Reading a nanobody interface on a prolyl isomerase

The target is a peptidyl-prolyl cis-trans isomerase, an enzyme that speeds rotation about the peptide bond preceding proline. The site considered here is a largely hydrophobic patch of strands and helix, bordered by loops rich in polar groups.

Target sequence: MADTPETLTLTLDGGDVTIKFRPDLAPKHVERIAELANEGFYDGVPFHRVIPGFMAQGGDGGRGDGTGGSSKPNLKAEFSAEPHVRGVCSMARTNQPDTANSQFFIVFDDARFLDKQYTVWGEVTDGMDLIDALPKGEPPRAPGKIVKARAA

The binder is a 121-residue nanobody that starts as: EVQLLESGGGLVQPGGSLRLSCAASGFNFDNTYLSWVRQAPGKGPEWVSGIVGISGKTYYADSVKGRFTISRDNSKNTLYLQMNSLRAEDTAVYYCAKRNYASVRGDDDYRGQGTLVTVSS

In silico complex, binder last:
């Protein structure tokens, strides 16, 4: 099998979102996301924090309230100069840089205040309109969910 | 220790205005996302508005866009919410909240005790 998957497909209620992985920026984060996706970890997981004009965050895998993560070790930061612009996929963390685990976010519109402080691991190449349509809120009243996530 | 103290709530008629304040201490705004969250009686929490501490970029829920204005004064370590054209559905306890921009919830998340806004004839 290939050591590095090329794409992540997130199936939402309205269709598929295609994300190009960026292992050139964040090889360990790409590996983590692909591993969790193909294990089914993200299946059924809500986007629990969706701020209009800012970003959609998900990938909790536990209670779906933003407190969860996988049983895998936390990841060391892989910060880069890649700008946080619309469609960028980046990794959530605590106030400590080396605490990313499974939660991630997708940027709606320029959020350059995040640059060099969050690990960019991918970019949406198709289906951004489906991300735009996710229920909004922190948390949303009726969160959108990942039906299935698969890396290839 | 992080402290957040909301004030400025009260009873107001529909169409009226209120200005909420949140006095913050124990942190600076540079690396924070500050927000207002409200909770109506018998309902879950609802995000209202947010502001990026360092840049001042603002975000609004659709239900309040055009009526509410979030702002902050970094020299006073204070967050504000100007609420205009108030409606009965704006009745809620309003909480000031601090988070990192894209944080795992619970680690650096703080919320005050809230201030009650009642919009009623």

Numbering runs sequentially along each chain and follows no antibody scheme. Nothing here is measured in a lab: every structure and outcome is a computed prediction.

In the starting model, the nanobody's third binding loop, CDR3, runs past target R49, Q57 and R93 and sets binder A102 against target F105 and Y118. Binder Y33 in CDR1, W47 in the framework and Y59 in CDR2 gather around target I51. Each mutant is compared with the incumbent, the best design up to that point.

The first mutant combines N100G and A102P in CDR3, and its predicted hold on the target is far weaker. Binder N100 rests against target N95, whereas glycine only grazes target F113 and L114. Proline at 102 reaches more hydrophobic surface, including target F54 and M55, but it has no amide hydrogen, and alanine's backbone hydrogen bond with target R93 disappears. The whole binder also shifts. The missing bond is a plausible cause, though either substitution could be responsible.

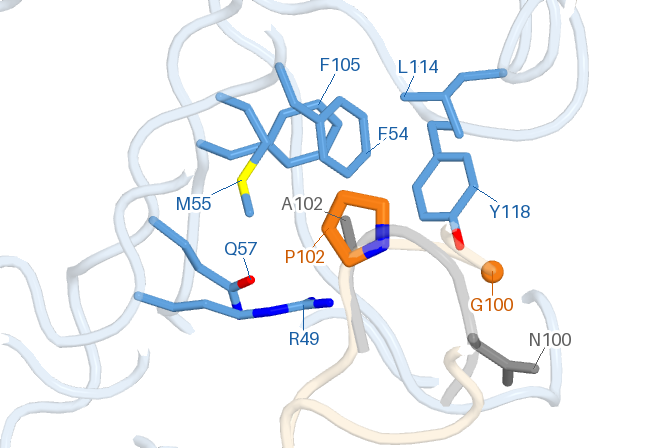
A102P and N100G near target F54, M55, F105 and Y118, with old side chains gray, new ones orange and target residues blue. Throughout, dashed lines are the polar contacts of just the one model drawn; some don't hold up in repeat predictions, and the text doesn't count them.

Against the target, the V104F and R105N form is predicted to perform worse than the incumbent. These CDR3 positions originally make backbone hydrogen bonds with target R93 and G66, respectively. Phenylalanine spreads over target A92, R93, T94 and Q103, and asparagine still touches target G66, but neither keeps its bond. Extra side-chain contact seems a poor trade for well-aligned backbones.

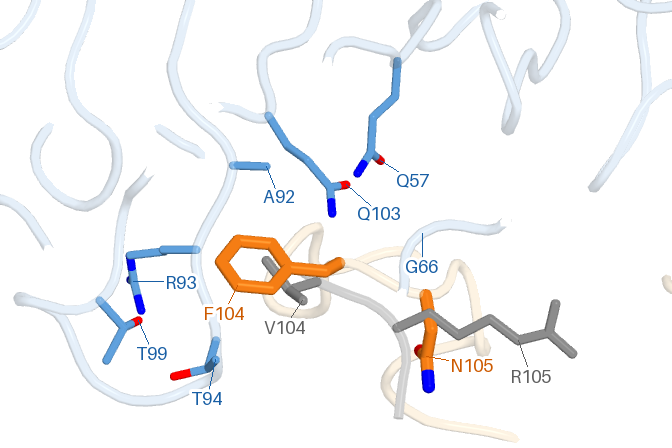
V104F and R105N beside target G66, A92, R93, T94 and Q103.

The model says that Y59N with R99Y greatly weakens the interface. In the incumbent, binder Y59 lies across target I51, G53 and F54, while binder R99, in CDR3, forms a salt bridge with target E138. The mutant cannot be placed reliably, so it has no new contacts to interpret. Giving up an aromatic surface and a charge pair together may leave too little to anchor it.

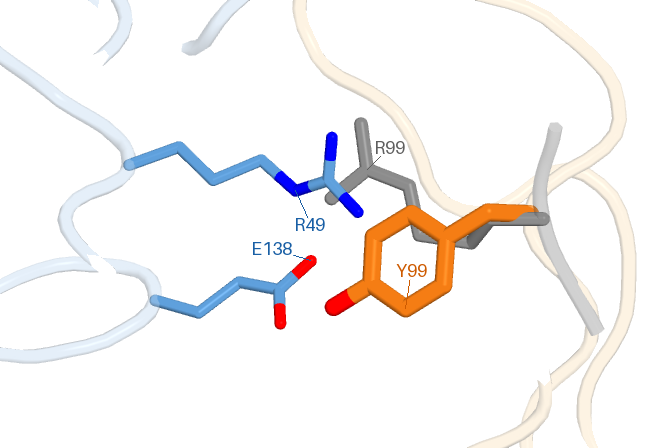
R99Y near target R49 and E138, with the mutant laid onto the incumbent's pose.

Judged against the incumbent, R99Y with D108L confers diminished predicted binding. Tyrosine removes the like-charge approach to target R49 and touches target I51 and F54, but offers target E138 a hydrogen bond in place of a salt bridge. Further along CDR3, leucine cannot reproduce aspartate's hydrogen bonds to target N95 and finds no lasting partner. The binder moves as well, which makes the cost hard to assign.

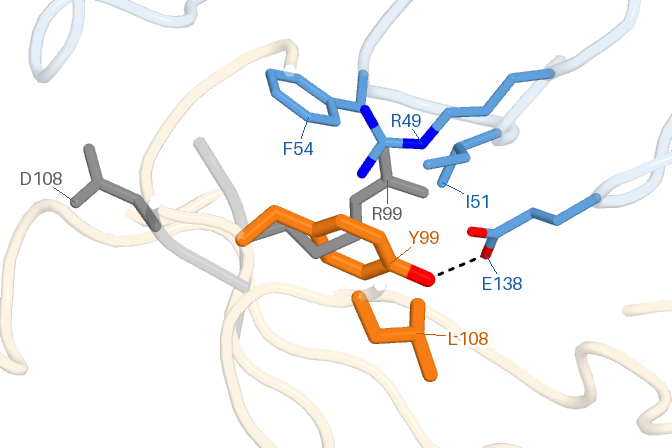
R99Y and D108L with target R49, I51, F54 and E138, the old binder laid onto the new pose.

In the Y101W and D107Q mutant, the binder's modelled hold is weaker. Both positions lie in CDR3. Tryptophan keeps tyrosine's contact with target F113 and Y118 and adds Q117, but loses target L114 and the backbone hydrogen bond to target R49. Glutamine gives up aspartate's contact with target T94. Binder A102 and S103 lose backbone bonds too, suggesting that the pair unsettles the middle of the loop.

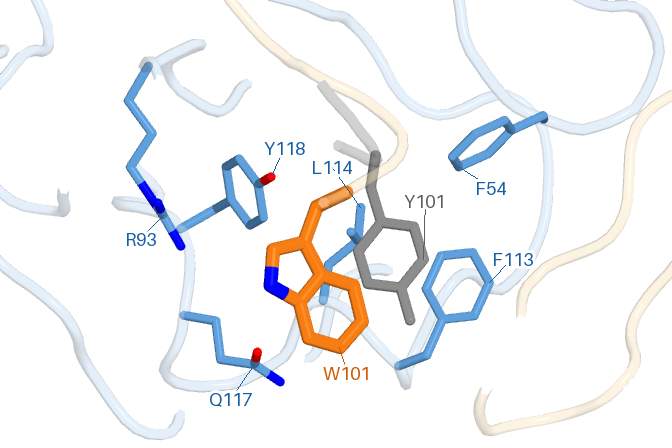
Y101W among target F113, L114, Q117 and Y118.

The A102G form performs far worse than the incumbent in the prediction. This substitution comes alone and removes just a methyl group. The backbone bond with target R93 survives, but contact with target F105 and Y118 goes, as does the bond from binder Y101 to target R49. The methyl probably fills a small hydrophobic recess, and glycine's flexibility may also loosen the neighbouring backbone.

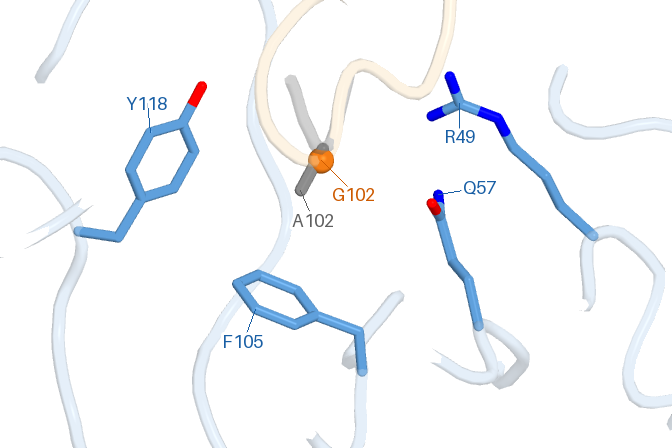
A102G with target R49, Q57, F105 and Y118.

According to the model, V52W with Y59H in CDR2 severely weakens the interface. Binder V52 normally touches target F113, and binder Y59 covers the patch around target I51 and F54. No dependable arrangement emerges for the mutant. Tryptophan may be too bulky, or histidine too small and polar, but neither idea can be checked against new contacts.

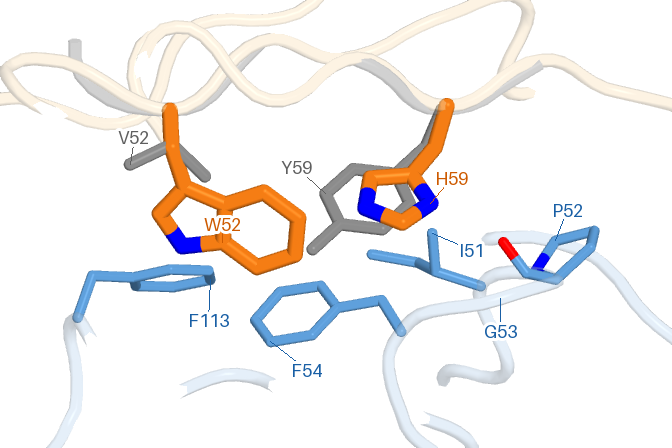
Y59H and V52W laid onto the incumbent's pose, near target I51, F54 and F113.

Relative to the incumbent, Y33H with R99Q is expected to bind much less well. Histidine offers less hydrophobic surface where binder Y33 meets target I51 and F54, and neutral glutamine cannot form a salt bridge with target E138. Again the model fails to settle on a complex, so these are chemical inferences only.

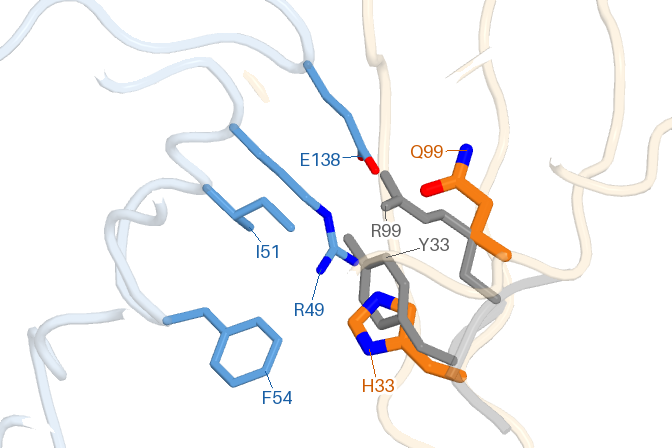
Y33H and R99Q laid onto the incumbent's pose, near target R49, I51, F54 and E138.

With V52I and S55V in CDR2, the binder's predicted hold is stronger. Isoleucine keeps valine's contact with target F113 and extends to target F54, which binder Y33 no longer touches. At 55, serine only brushes target F113, while valine sits against it. Modestly larger aliphatic side chains appear to suit these aromatic rings, although their separate contributions are unknown. Both substitutions carry forward into the new incumbent.

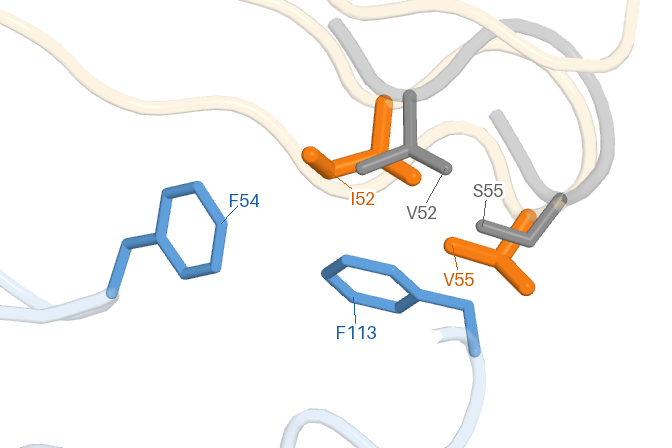
V52I and S55V beside target F54 and F113.

The N100L and S103G form is computed to perform better than that incumbent. There, binder N100 only skims target R49, N95 and Y118. Leucine settles against target T94 and N95, and its backbone forms a hydrogen bond to target R49. Glycine at 103 keeps the bond to target Q57, which uses the binder's backbone and needs no serine hydroxyl. Binder D108 also gains a bond to target N95. CDR3 seems better seated, and both substitutions are kept.

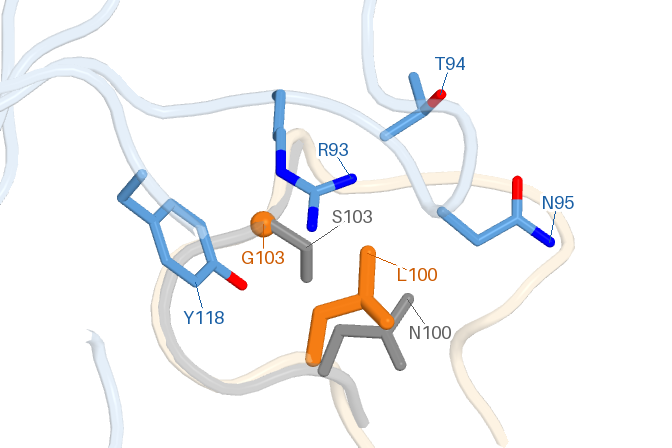
N100L and S103G with target R93, T94, N95 and Y118.

The model says G53W, in the binder's CDR2, strengthens the interface. Neither glycine nor tryptophan makes persistent contact with the target here, so direct contacts do not explain the result. Elsewhere, binder Y33 now touches target E138 and forms a hydrogen bond with it, which could reflect an indirect effect on the neighbouring loop. G53W joins the incumbent.

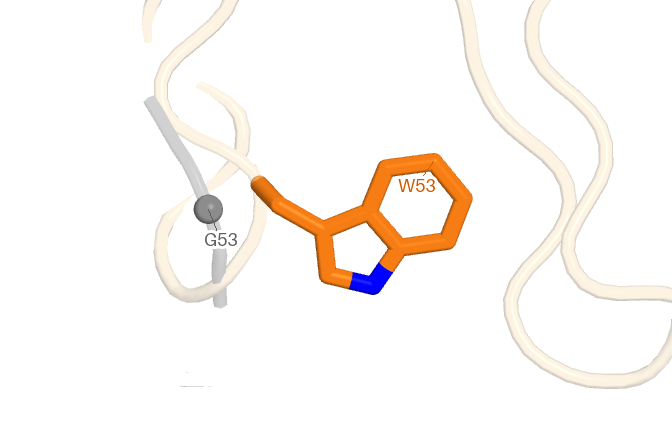
The binder's G53W substitution, with no target residue close enough to draw.

Judged against this incumbent, Y59W with G103I confers sharply diminished predicted binding. Tryptophan retains the contacts with target I51, G53 and F54 and adds hydrogen bonds to the target backbone. Isoleucine loses glycine's bond to target Q57 and makes only glancing contacts, while binder L100 lets go of target R49 and T94. A branched side chain may distort CDR3, but tryptophan cannot be cleared just because its contacts look good.

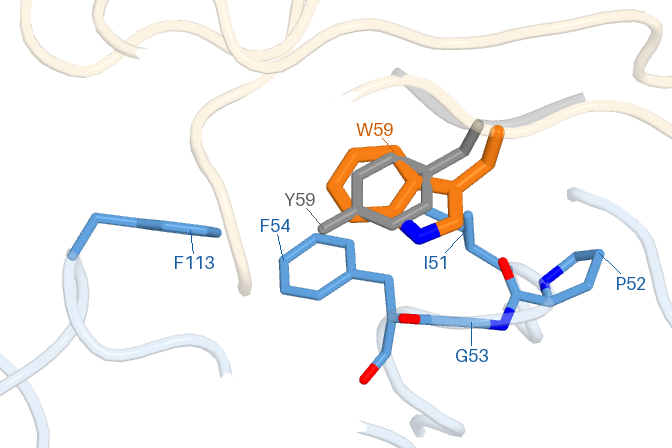
Y59W beside target I51, P52, G53, F54 and F113.

In the Y33H and Y59W mutant, the computed hold is far weaker. Histidine stays against target I51 but exchanges tyrosine's hydrogen bond to target E138 for one to target R49. Tryptophan touches target P52 in place of G53, and binder W47 loses contact with target I51. The binder's aromatic residues may fit this patch as a group that is easily disturbed.

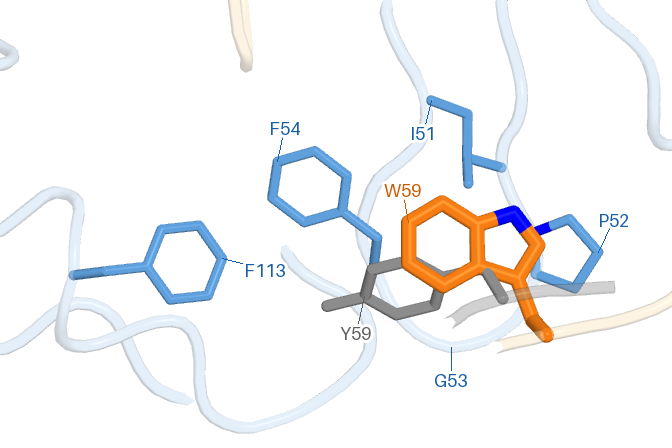
Y59W, as modelled alongside Y33H, with target I51, P52, G53 and F54.

Against the target, the Y59W and A102M form is predicted to fare far worse than the incumbent. Tryptophan adds contact with target F113 and a bond to target G53. Methionine keeps alanine's interactions and also reaches target F54, M55, Q57 and L114. Meanwhile binder I52 loses target F54, and binder L100 loses its bond to target R49. Crowding is possible, but the contacts do not readily account for so large a drop.

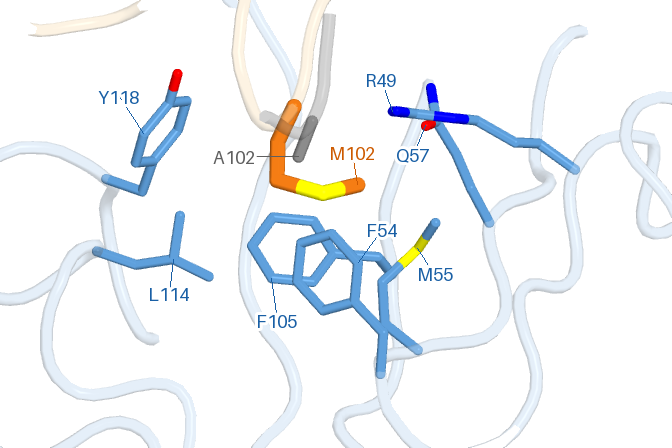
A102M among target F54, M55, Q57, F105, L114 and Y118.

In the model, I52V with Y59V greatly weakens the interface. Valine at 52 still touches target F54 and F113, but valine at 59 reaches only target I51, giving up G53 and F54. Binder W47 also loses target I51, and binder K57 moves its hydrogen bond from target D110 to target G53. The missing tyrosine ring looks the likelier cause, though this pair does not isolate it.

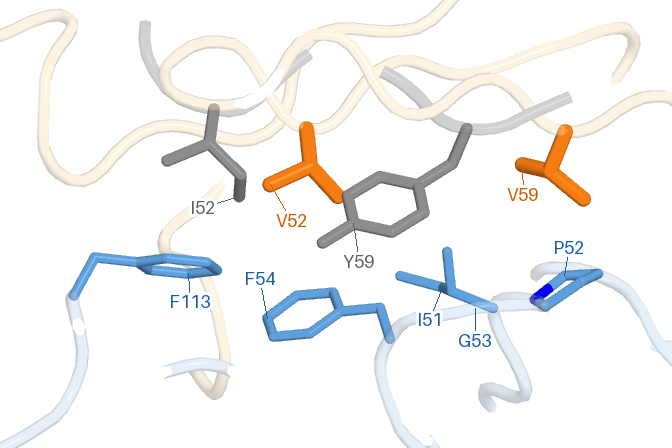
Y59V and I52V near target I51, G53, F54 and F113.

Compared with the incumbent, I52Y with A102Y gives much poorer predicted binding. Large rings replace the isoleucine that meets target F54 and F113 and the alanine tucked against target F105 and Y118. The model finds no trustworthy placement for this mutant. A lack of room at either position is a reasonable guess.

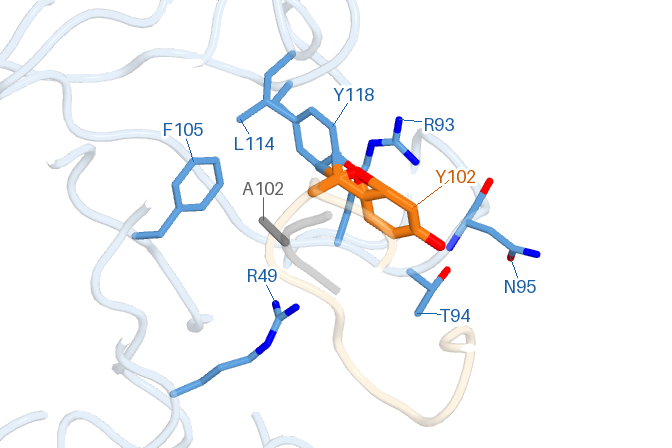
A102Y laid onto the incumbent's pose, near target R93, F105, L114 and Y118.

With I52V and L100G, the binder's expected hold is weaker. Valine keeps target F113 but this time loses F54. Glycine preserves the backbone bond to target R49, yet has no side chain to lay against target T94 and N95. Binder Y33 also parts from target E138, and framework residue E46 loses its salt bridge with target R141. Reduced packing in both loops plausibly contributes.

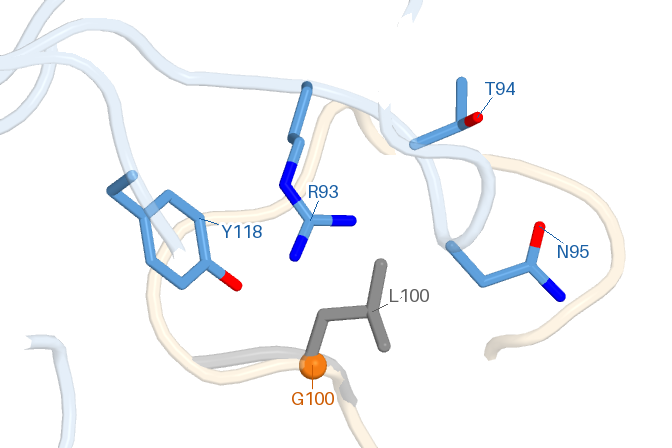
L100G with target R93, T94, N95 and Y118.

The R105K form is predicted to perform about on a par with the incumbent. Lysine keeps this CDR3 position's backbone bond with target G66 and its contact with target G66 and T67. Arginine's hydrogen bond to the backbone of target D65 is lost, apparently at little cost. The incumbent retains arginine.

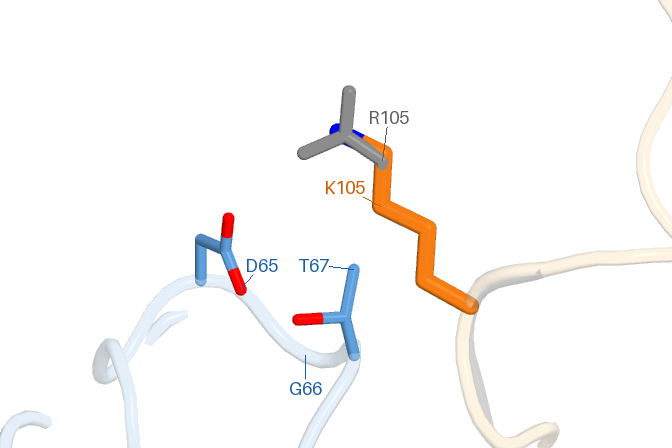
R105K beside target D65, G66 and T67.

The best design overall carries V52I, G53W, S55V, N100L and S103G. It ranks far above the start and has a confidently predicted interface.

Its sequence is: EVQLLESGGGLVQPGGSLRLSCAASGFNFDNTYLSWVRQAPGKGPEWVSGIIWIVGKTYYADSVKGRFTISRDNSKNTLYLQMNSLRAEDTAVYYCAKRLYAGVRGDDDYRGQGTLVTVSS

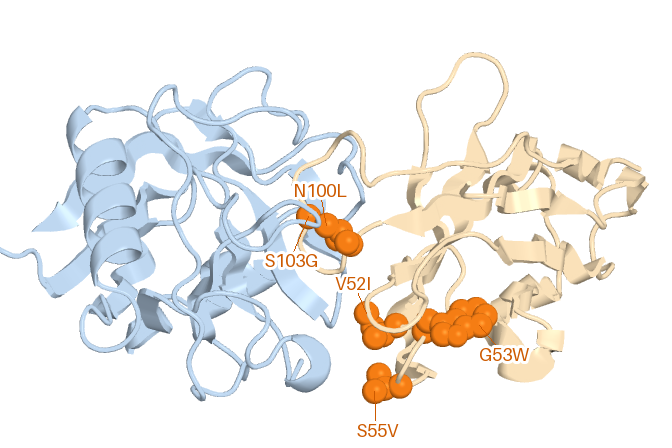
The whole final complex, with the target pale blue, the binder pale orange and side chains that differ from the start as orange spheres.

For this target, the predictions favor a CDR3 whose backbone can form hydrogen bonds with target R49, Q57, G66 and R93. Alanine at binder 102 has the clearest support: glycine alone is very costly, and mutants carrying proline, methionine or tyrosine there also fall far behind. Leucine at 100 and glycine at 103 are favored as a pair, and 105 accepts either arginine or lysine. Binder Y101, V104 and D108 look worth keeping, although each is replaced only alongside another substitution.

Around target I51, F54 and F113, the predictions favor tyrosines at binder 33 and 59, next to framework W47, with isoleucine at 52 and valine at 55 as a pair. Every mutant that replaces binder Y59 does far worse, though none changes it alone. Binder R99 supplies a positive partner for target E138, and tryptophan at binder 53 helps without steady contact of its own. The things to avoid appear to be bulky rings at binder 52 and 102, stripping away side chains that already fit, and gaining surface contact at the expense of CDR3's backbone hydrogen bonds.